# A nanobody against the NTF2 domain of NXF3

A glutamine on one of the target's helices sits where the nanobody's CDR1 and CDR3 loops meet, offering an amide for hydrogen bonding and a short carbon chain to pack against. The target is the NTF2 domain of human nuclear RNA export factor 3 (NXF3). All structures and binding effects described here come from computation, and none has been measured.

Target sequence: LVLQFLQQYYLIYDSGDRQGLLSAYHDEACFSLSIPFNPEDSAPSSFCKFFKDSRNIKILKDPYLRGELLKHTKLDIVDSLSALPKTQHDLSSFLVDMWYQTEWMLCFSVNGVFKEVEGQSQGSVLAFTRTFIATPGSSSSLCIVNDKLFV

Starting nanobody: EVQLVESGGGLVQPGGSLRLSCAASGFSISTGFMSWVRQAPGKGLEWIGRIELDGSTNYNPSLKSLVTISRDNSKNTLYLQMNSLRAEDTATYYCARTNPFNFGPPTLDYEYWGQGTTVTVSS

A model of the two together, with the target as the first chain:
């Protein structure tokens, strides 16, 4: 189920129109983006301009701002995702770890790479880590309640 | 304001063919799973098939030889081609947008429905 979900999620994500991801999220889901600052990993990336939207705890000291950078509602989440650069994920690179599972909750992390497909950074390969908390539906479905993306 | 409007229904003789159309507005059909469903008089809903984001199709095994689902993304329109029609294919046919993150084949949880178009197969 998780592998089917990830395949479908990134098919939509990489399609150039991320509005289909609305169906992936609970109405009251939460999303956060973290971009680690590391001078040794300072390869050019179109994600650099989104640093102000980062909830990287090592840099972000204002508790009020940390609350404001958390995206909630599926509309706000999909709008935020649509503003991020266009990508092509390498699904064969994905390492998926399911670290918690009950009848009503699945928690899993994805480590992998993607390629930027637009702009001056076209062709750049970036690593990501993403942690999902999802609730299973009635039959072969998942709905995200929490999404943390580290780039 | 999502709208789905089916058309192309009517009276057809047994053995005939018919193509139904579903015009979508308020969303791009390329971003969702689009399904065809029918309801014969006095019966429950019967799932016909769906077309997925990559253009691949899945059909109800009992109908697979009779139907073909296609789409035209530039016209935002979904199609159902039906061949070798029989009296038992008399039904109201609906197009629907399904949750692309529900991977089951059944007609469970549709986000949006059309008004339907009626097909009558009679001599």
């Amino acid at each position: 189920l998780v592998l089917q979900f990830l395949q479908q999620y990134y098919l939509i994500y990489d399609s150039g129109d991320r509005q289909g991801l609305l169906s992936a999220y609970h109405d009251e889901a939460c999303f956060s983006l973290s971009i680690p600052f590391n001078p040794e990993d300072s390869a050019p990336s179109s994600f650099c301009k989104f640093f102000k939207d980062s909830r990287n705890i090592k840099i972000l000291k204002d508790p009020y701002l940390r609350g404001e950078l958390l995206k909630h509602t599926k509309l706000d989440i999909v709008d935020s995702l649509s503003a991020l650069p266009k990508t092509q994920h390498d699904l064969s690179s994905f390492l998926v770890d399911m670290w918690y599972q009950t009848e009503w909750m699945l928690c899993f992390s994805v480590n992998g790479v993607f390629k930027e497909v637009e702009g001056q950074s076209q062709g750049s390969v970036l690593a990501f880590t993403r942690t999902f908390i999802a609730t299973p539906g009635s039959s072969s479905s998942l709905c995200i309640v929490n999404d943390k993306l580290f780039v | 304001e999502v709208q789905l409007v089916e058309s192309g229904g009517g009276l057809v003789q047994p053995g005939g063919s018919l193509r139904l159309s579903c015009a979508a507005s308020g969303f791009s059909i390329s971003t969702g799973f689009m399904s065809w469903v029918r309801q014969a008089p006095g019966k429950g809903l019967e799932w016909i098939g769906r077309i997925e984001l990559d253009g691949s199709t899945n059909y109800n095994p009992s109908l697979k030889s009779l139907v073909t689902i296609s789409r035209d993304n530039s016209k935002n329109t979904l199609y159902l081609q039906m061949n070798s029609l029989r009296a038992e294919d008399t039904a109201t046919y609906y197009c629907a947008r399904t949750n692309p993150f529900n991977f089951g084949p059944p007609t469970l949880d549709y986000e949006y429905w059309g008004q339907g178009t009626t097909v009558t197969v009679s001599s």

Residues are numbered sequentially along each chain, without an antibody numbering scheme. At the start, binder Phe101 lies among the target's helices, while binder Phe103 reaches from target Gln8 to the loop around target Ser140. Each trial applies one or more swaps to the incumbent, the best design so far.

## The CDR1 rim and the CDR3 core

Trial 1 makes S28T/D54G at the rim, where binder Ser28 grazes target Asp17 and binder Asp54 grazes target Leu11. The design ranks about level with the incumbent and is not kept. Thr28 forms a hydrogen bond to Asp17, and binder Arg97 gains one to target Ser23, but binder Pro100 loses its packing against target Ile12. The polar gains may simply offset that loss.

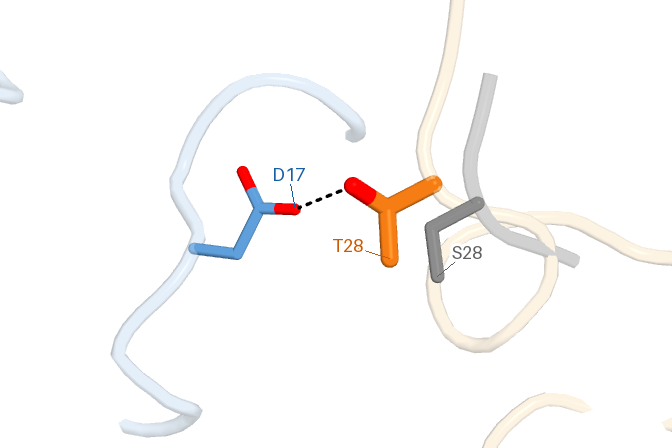
S28T beside target Asp17, with the old side chain gray, the new one orange and the target residue blue. Each close-up shows one of several predicted models, with close polar atoms joined by dashes; the text follows the consensus of the predictions, so the two can differ.

Trial 2, F33Y/F103L, alters two rings. Binder Phe33 rests against target Gln8, while Phe103 touches target Leu1, Gln4, Phe5 and Gln8 and shares a backbone hydrogen bond with Ser140. Predicted binding is weaker, so the swaps are dropped. No reliable pose emerges. Leucine may cover this broad patch less well than a flat ring, though the added hydroxyl at position 33 could also matter.

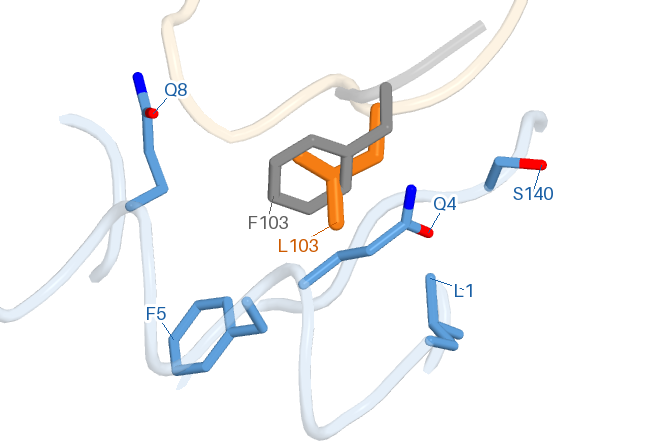
F103L with target Leu1, Gln4, Phe5, Gln8 and Ser140.

In trial 3 the swaps are P100K/F101V. Binder Pro100 hydrogen-bonds through its backbone to target Gln8 and also touches Ile12 and Ser23. Binder Phe101 nestles among target Phe5, Gln8, Tyr9, Ile12, Leu21, Ser23 and Ala24. This pair ranks lower and is discarded. Its placement is uncertain, but valine plausibly underfills the largely hydrophobic pocket, while lysine removes proline's restraint on the loop.

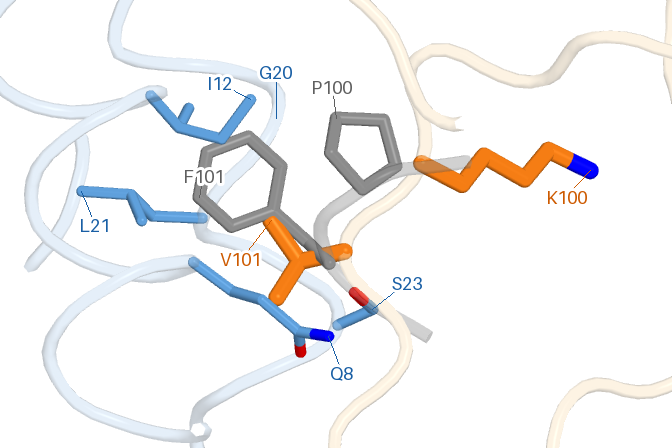
P100K/F101V with target Gln8, Ile12, Gly20, Leu21 and Ser23, the old binder overlaid on the new pose.

Trial 4 combines T31F/N99R/N102G/T107D. Binder Thr31 touches target Asp17, Asn99 brushes target Ser23, Asn102 lies against target Ser141, and Thr107 has no lasting contact. The variant is predicted to bind worse, and the incumbent stays. There is no dependable structure to explain why. A flexible glycine between the two CDR3 phenylalanines is one suspect among several.

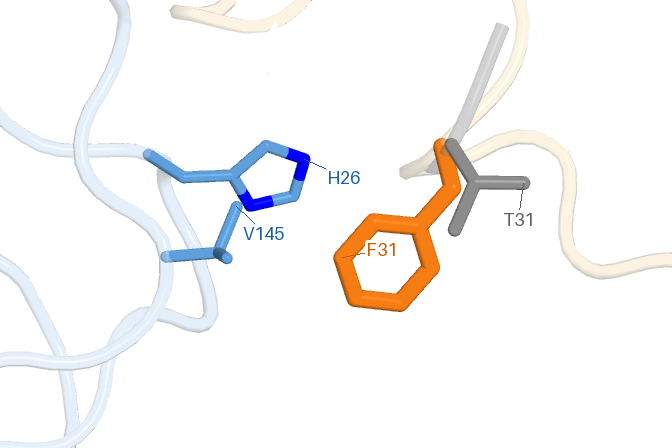
T31F with target His26 and Val145, the old binder overlaid on the new pose.

Trial 5, T31Y/L108Y, replaces the threonine beside target Asp17 and a binder leucine with no steady partner. Predicted affinity is essentially unchanged, and neither swap is retained. Tyr31 both touches and hydrogen-bonds to Asp17, and binder Asn102 gains a hydrogen bond to target Ser139. Meanwhile binder Phe33 shifts from target Gln8 to Ile12, and Phe103 leaves target Leu1. Hydrogen bonds at a rim compete with water, which may be why these add so little.

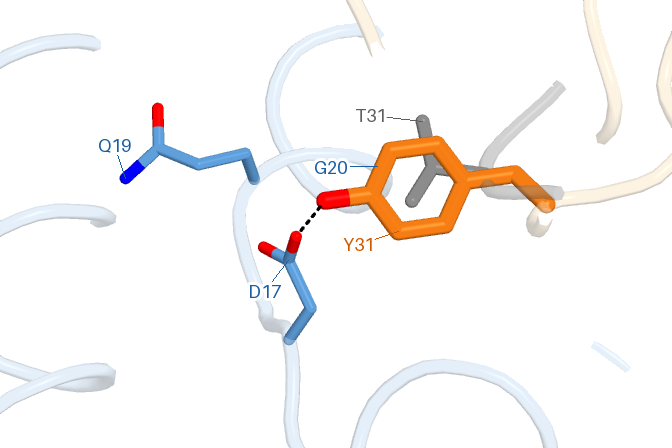
T31Y with target Asp17, Gln19 and Gly20.

## CDR3 and the target's serine loop

Trial 6 makes D54S/N99Y/N102G/P106D. Binder Asp54 and Asn99 only skim target Leu11 and Ser23, respectively, while Asn102 meets target Ser141 and Pro106 makes no steady contact. It ranks lower and is set aside. The model cannot place it with confidence. N102G again accompanies a decline, but since it again comes with other swaps, including one at position 99, the cause stays open.

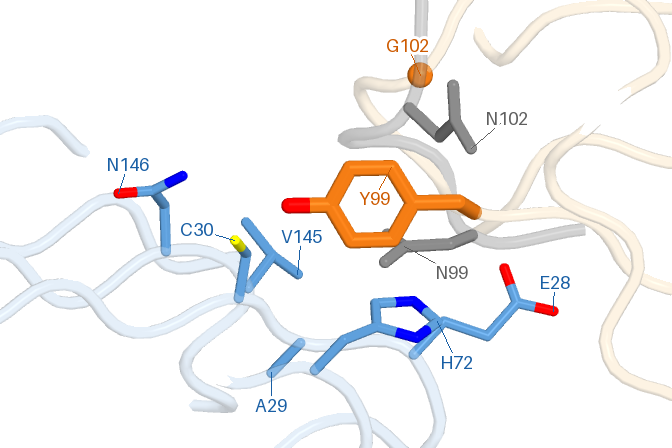
N99Y/N102G with target Glu28, Ala29, Cys30, His72, Val145 and Asn146, the old binder overlaid on the new pose.

Trial 7, T31P/F101I, changes the binder's contact with target Asp17 and its ring in the helical pocket. Predicted affinity is lower, leaving the incumbent in place. No trustworthy pose results. Isoleucine, like valine, is hydrophobic but branches close to the backbone, so it may lack the reach this pocket needs. Proline could separately distort CDR1.

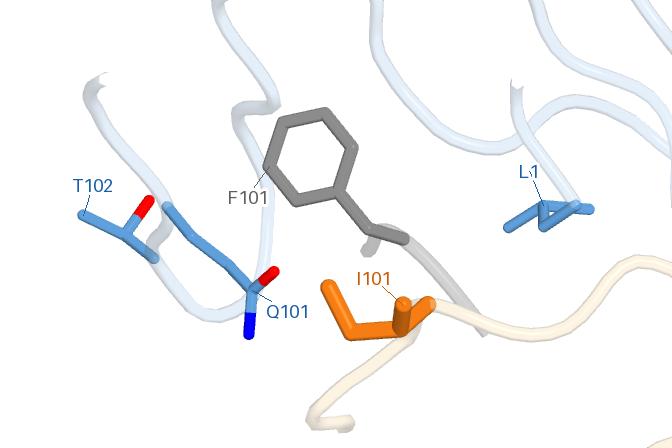
F101I with target Leu1, Gln101 and Thr102, the old binder overlaid on the new pose.

Trial 8 brings G104Q/L108A. Binder Gly104 lightly touches target Ser139 and Ser140, whereas Leu108 has no regular contact. The design is predicted to bind worse and is dropped. With its pose unresolved, contacts offer no explanation. Either swap might change the shape of CDR3, by altering a turn or removing internal packing.

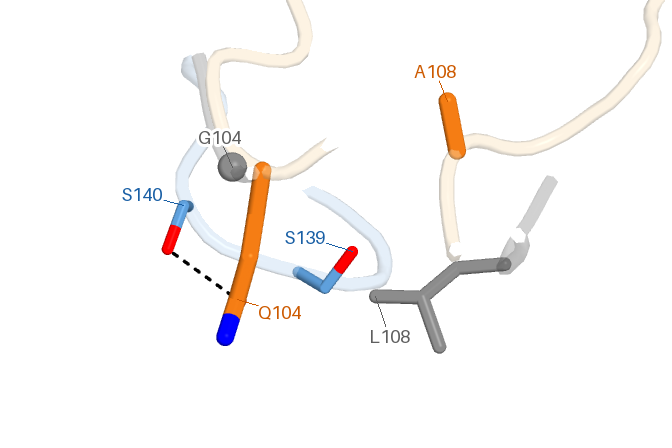
G104Q/L108A with target Ser139 and Ser140.

## The helical face and its pocket

Trial 9 makes T31V/L53V. Binder Thr31 lies against target Asp17, and binder Leu53 against target Ile12. Predicted binding is stronger, and this design becomes the incumbent. Val31 now contacts target Ile12 and Gly20, while Val53 meets target Gln8, Leu11 and Ile12. Valine keeps threonine's shape with a methyl in place of the hydroxyl, which probably suits this nonpolar patch. The shorter side chain at position 53 may also let CDR2 sit closer, so neither swap earns sole credit.

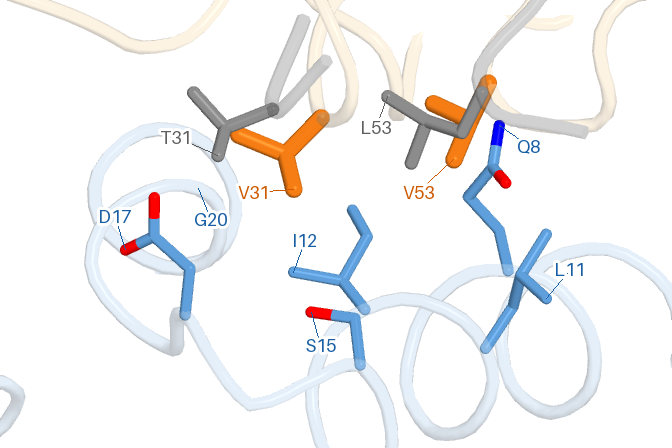
T31V/L53V with target Gln8, Leu11, Ile12, Ser15, Asp17 and Gly20.

Trial 10 rewrites the center of CDR3 with P100A/F101L/N102H/F103Y. In the incumbent, Pro100 hydrogen-bonds to target Gln8 and Asn102 to target Ser139. Phe101 and Phe103 hold their helical contacts while bonding, backbone to backbone, with target Leu142 and Ser140, respectively. The variant ranks far lower and is rejected. It has no reliable pose. A likely reading is that loosening the loop while changing both rings disrupts packing and backbone pairing together.

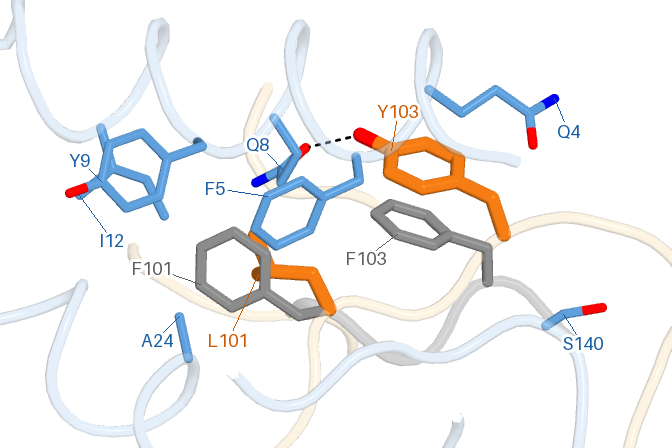
F101L/F103Y with target Gln4, Phe5, Gln8, Tyr9, Ile12, Ala24 and Ser140.

Trial 11 is V31T/V53L/N99D/T107S. It restores the starting residues in place of the valines around target Ile12, and changes binder Asn99, which grazes target Ser23, and Thr107, which lacks a steady contact. Predicted affinity is much lower, so the valines stay. The pose is again uncertain. Undoing the earlier gain probably explains part of the fall, and its size suggests a further cost, perhaps from a negative charge beside the CDR3 core.

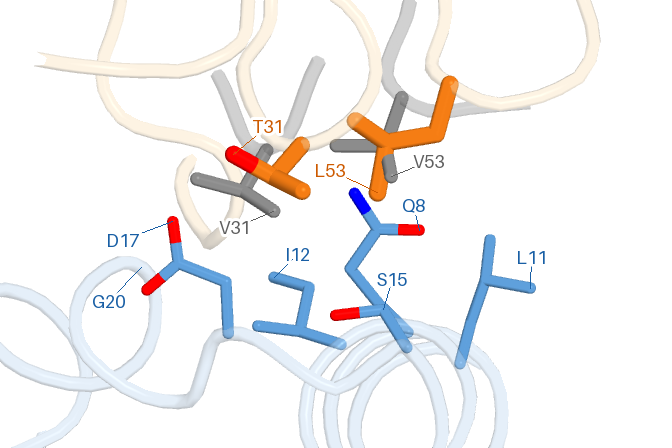
V31T/V53L with target Gln8, Leu11, Ile12, Ser15, Asp17 and Gly20.

## The flanks of the interface

Trial 12 introduces S28K/F33N/D54E/E111L. Binder Ser28 and Asp54 brush target Asp17 and Leu11, respectively, Phe33 leans on target Gln8, and Glu111 hydrogen-bonds to target Ser23. The result ranks lower and is not carried forward. Lys28 forms a salt bridge with Asp17, but Asn33, Glu54 and Leu111 scarcely reach the target. Binder Val31 also trades target Ile12 for Asp17, and Phe101 loses its backbone bond to target Leu142. A peripheral charge pair apparently cannot repay these losses.

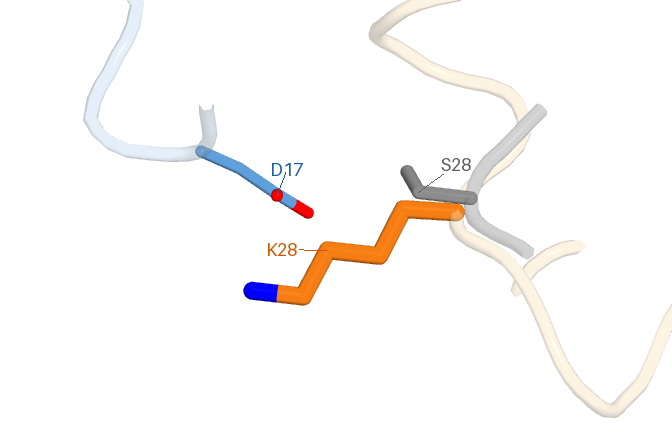
S28K beside target Asp17.

Trial 13 makes G32Y/G104D/P106R/T107S. Of these binder residues, only Gly104 has a steady contact, a backbone hydrogen bond with target Ser139. Predicted binding is far stronger, and all the swaps pass into the new incumbent. Tyr32 now covers target Ile12 and Gly20. Binder Val31 gives up that patch, moving against target Leu11 and making a backbone hydrogen bond to Gln8, which binder Val53 no longer touches. Asp104 only skims the serine loop, binder Phe103 gains packing against target Ser140, and Arg106 and Ser107 find no regular partner.

Because target Gly20 has no side chain, it leaves room for a ring beside Ile12. That makes Tyr32 the most plausible source of the gain, although the CDR3 swaps could contribute by reshaping their loop.

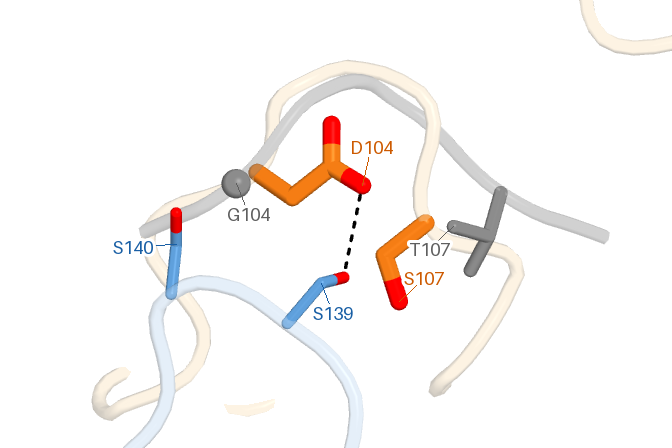
G104D/T107S with target Ser139 and Ser140.

Trial 14 applies V31I/Y32F/V53T/E111D. Binder Val31 and Val53 both touch target Leu11, Tyr32 lies over target Ile12 and Gly20, and Glu111 bonds to target Ser23. This design is predicted to bind worse, and the incumbent holds. The old contacts survive, while Ile31 adds target Ile12 and binder Pro100 adds target Ser23, so the contacts do not explain the decline. Placing threonine's hydroxyl against Leu11, or losing tyrosine's, might carry a cost.

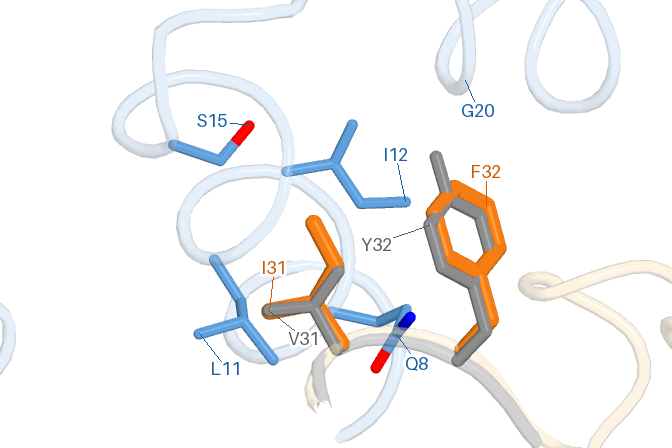
V31I/Y32F with target Gln8, Leu11, Ile12, Ser15 and Gly20.

Trial 15 is the single swap E52W, at a CDR2 position with no steady target contact. It ranks slightly higher and is kept. Trp52 makes no lasting contact either, but binder Phe33 picks up packing against target Gln8. The small benefit is therefore probably indirect, perhaps because the large ring supports neighboring binder residues.

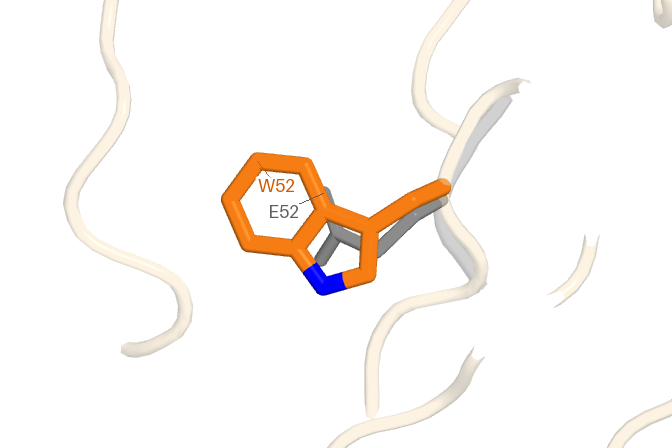
E52W, with no target residue close enough to be drawn.

## The whole interface

The best design overall carries T31V/G32Y/E52W/L53V/G104D/P106R/T107S and ranks far higher than the starting nanobody.

Final sequence: EVQLVESGGGLVQPGGSLRLSCAASGFSISVYFMSWVRQAPGKGLEWIGRIWVDGSTNYNPSLKSLVTISRDNSKNTLYLQMNSLRAEDTATYYCARTNPFNFDPRSLDYEYWGQGTTVTVSS

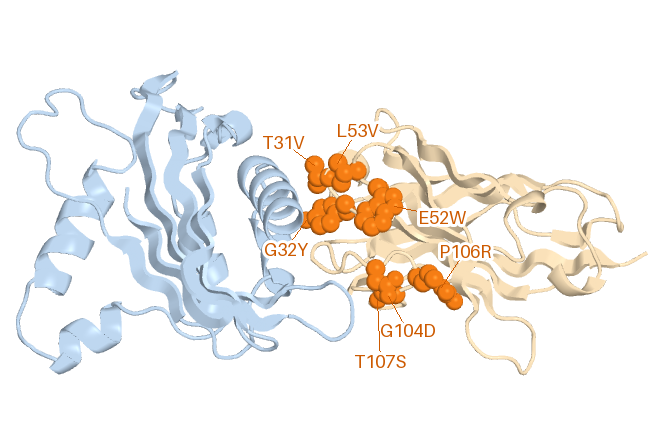
The final complex, with the target pale blue, the binder pale orange and side chains that differ from the start shown as orange spheres.

The predictions favor keeping the binder's Pro100-Phe101-Asn102-Phe103 core. Phe101 fills the helical pocket, Phe103 covers the adjoining surface, and their backbones pair with target Leu142 and Ser140. Every design with an aliphatic replacement for either ring, or with glycine between them, ranks lower, although those swaps always come with others.

Beside this core, the predictions favor compact nonpolar side chains at binder positions 31 and 53 against target Leu11, and tyrosine at 32 over target Ile12 and Gly20. They also support retaining Phe33 against target Gln8 and Glu111 as a hydrogen-bond partner for target Ser23, with a slight preference for tryptophan at binder position 52. They discourage trading any of this for polar contacts at the rim, since no design that adds a hydrogen bond or salt bridge to target Asp17 ranks higher.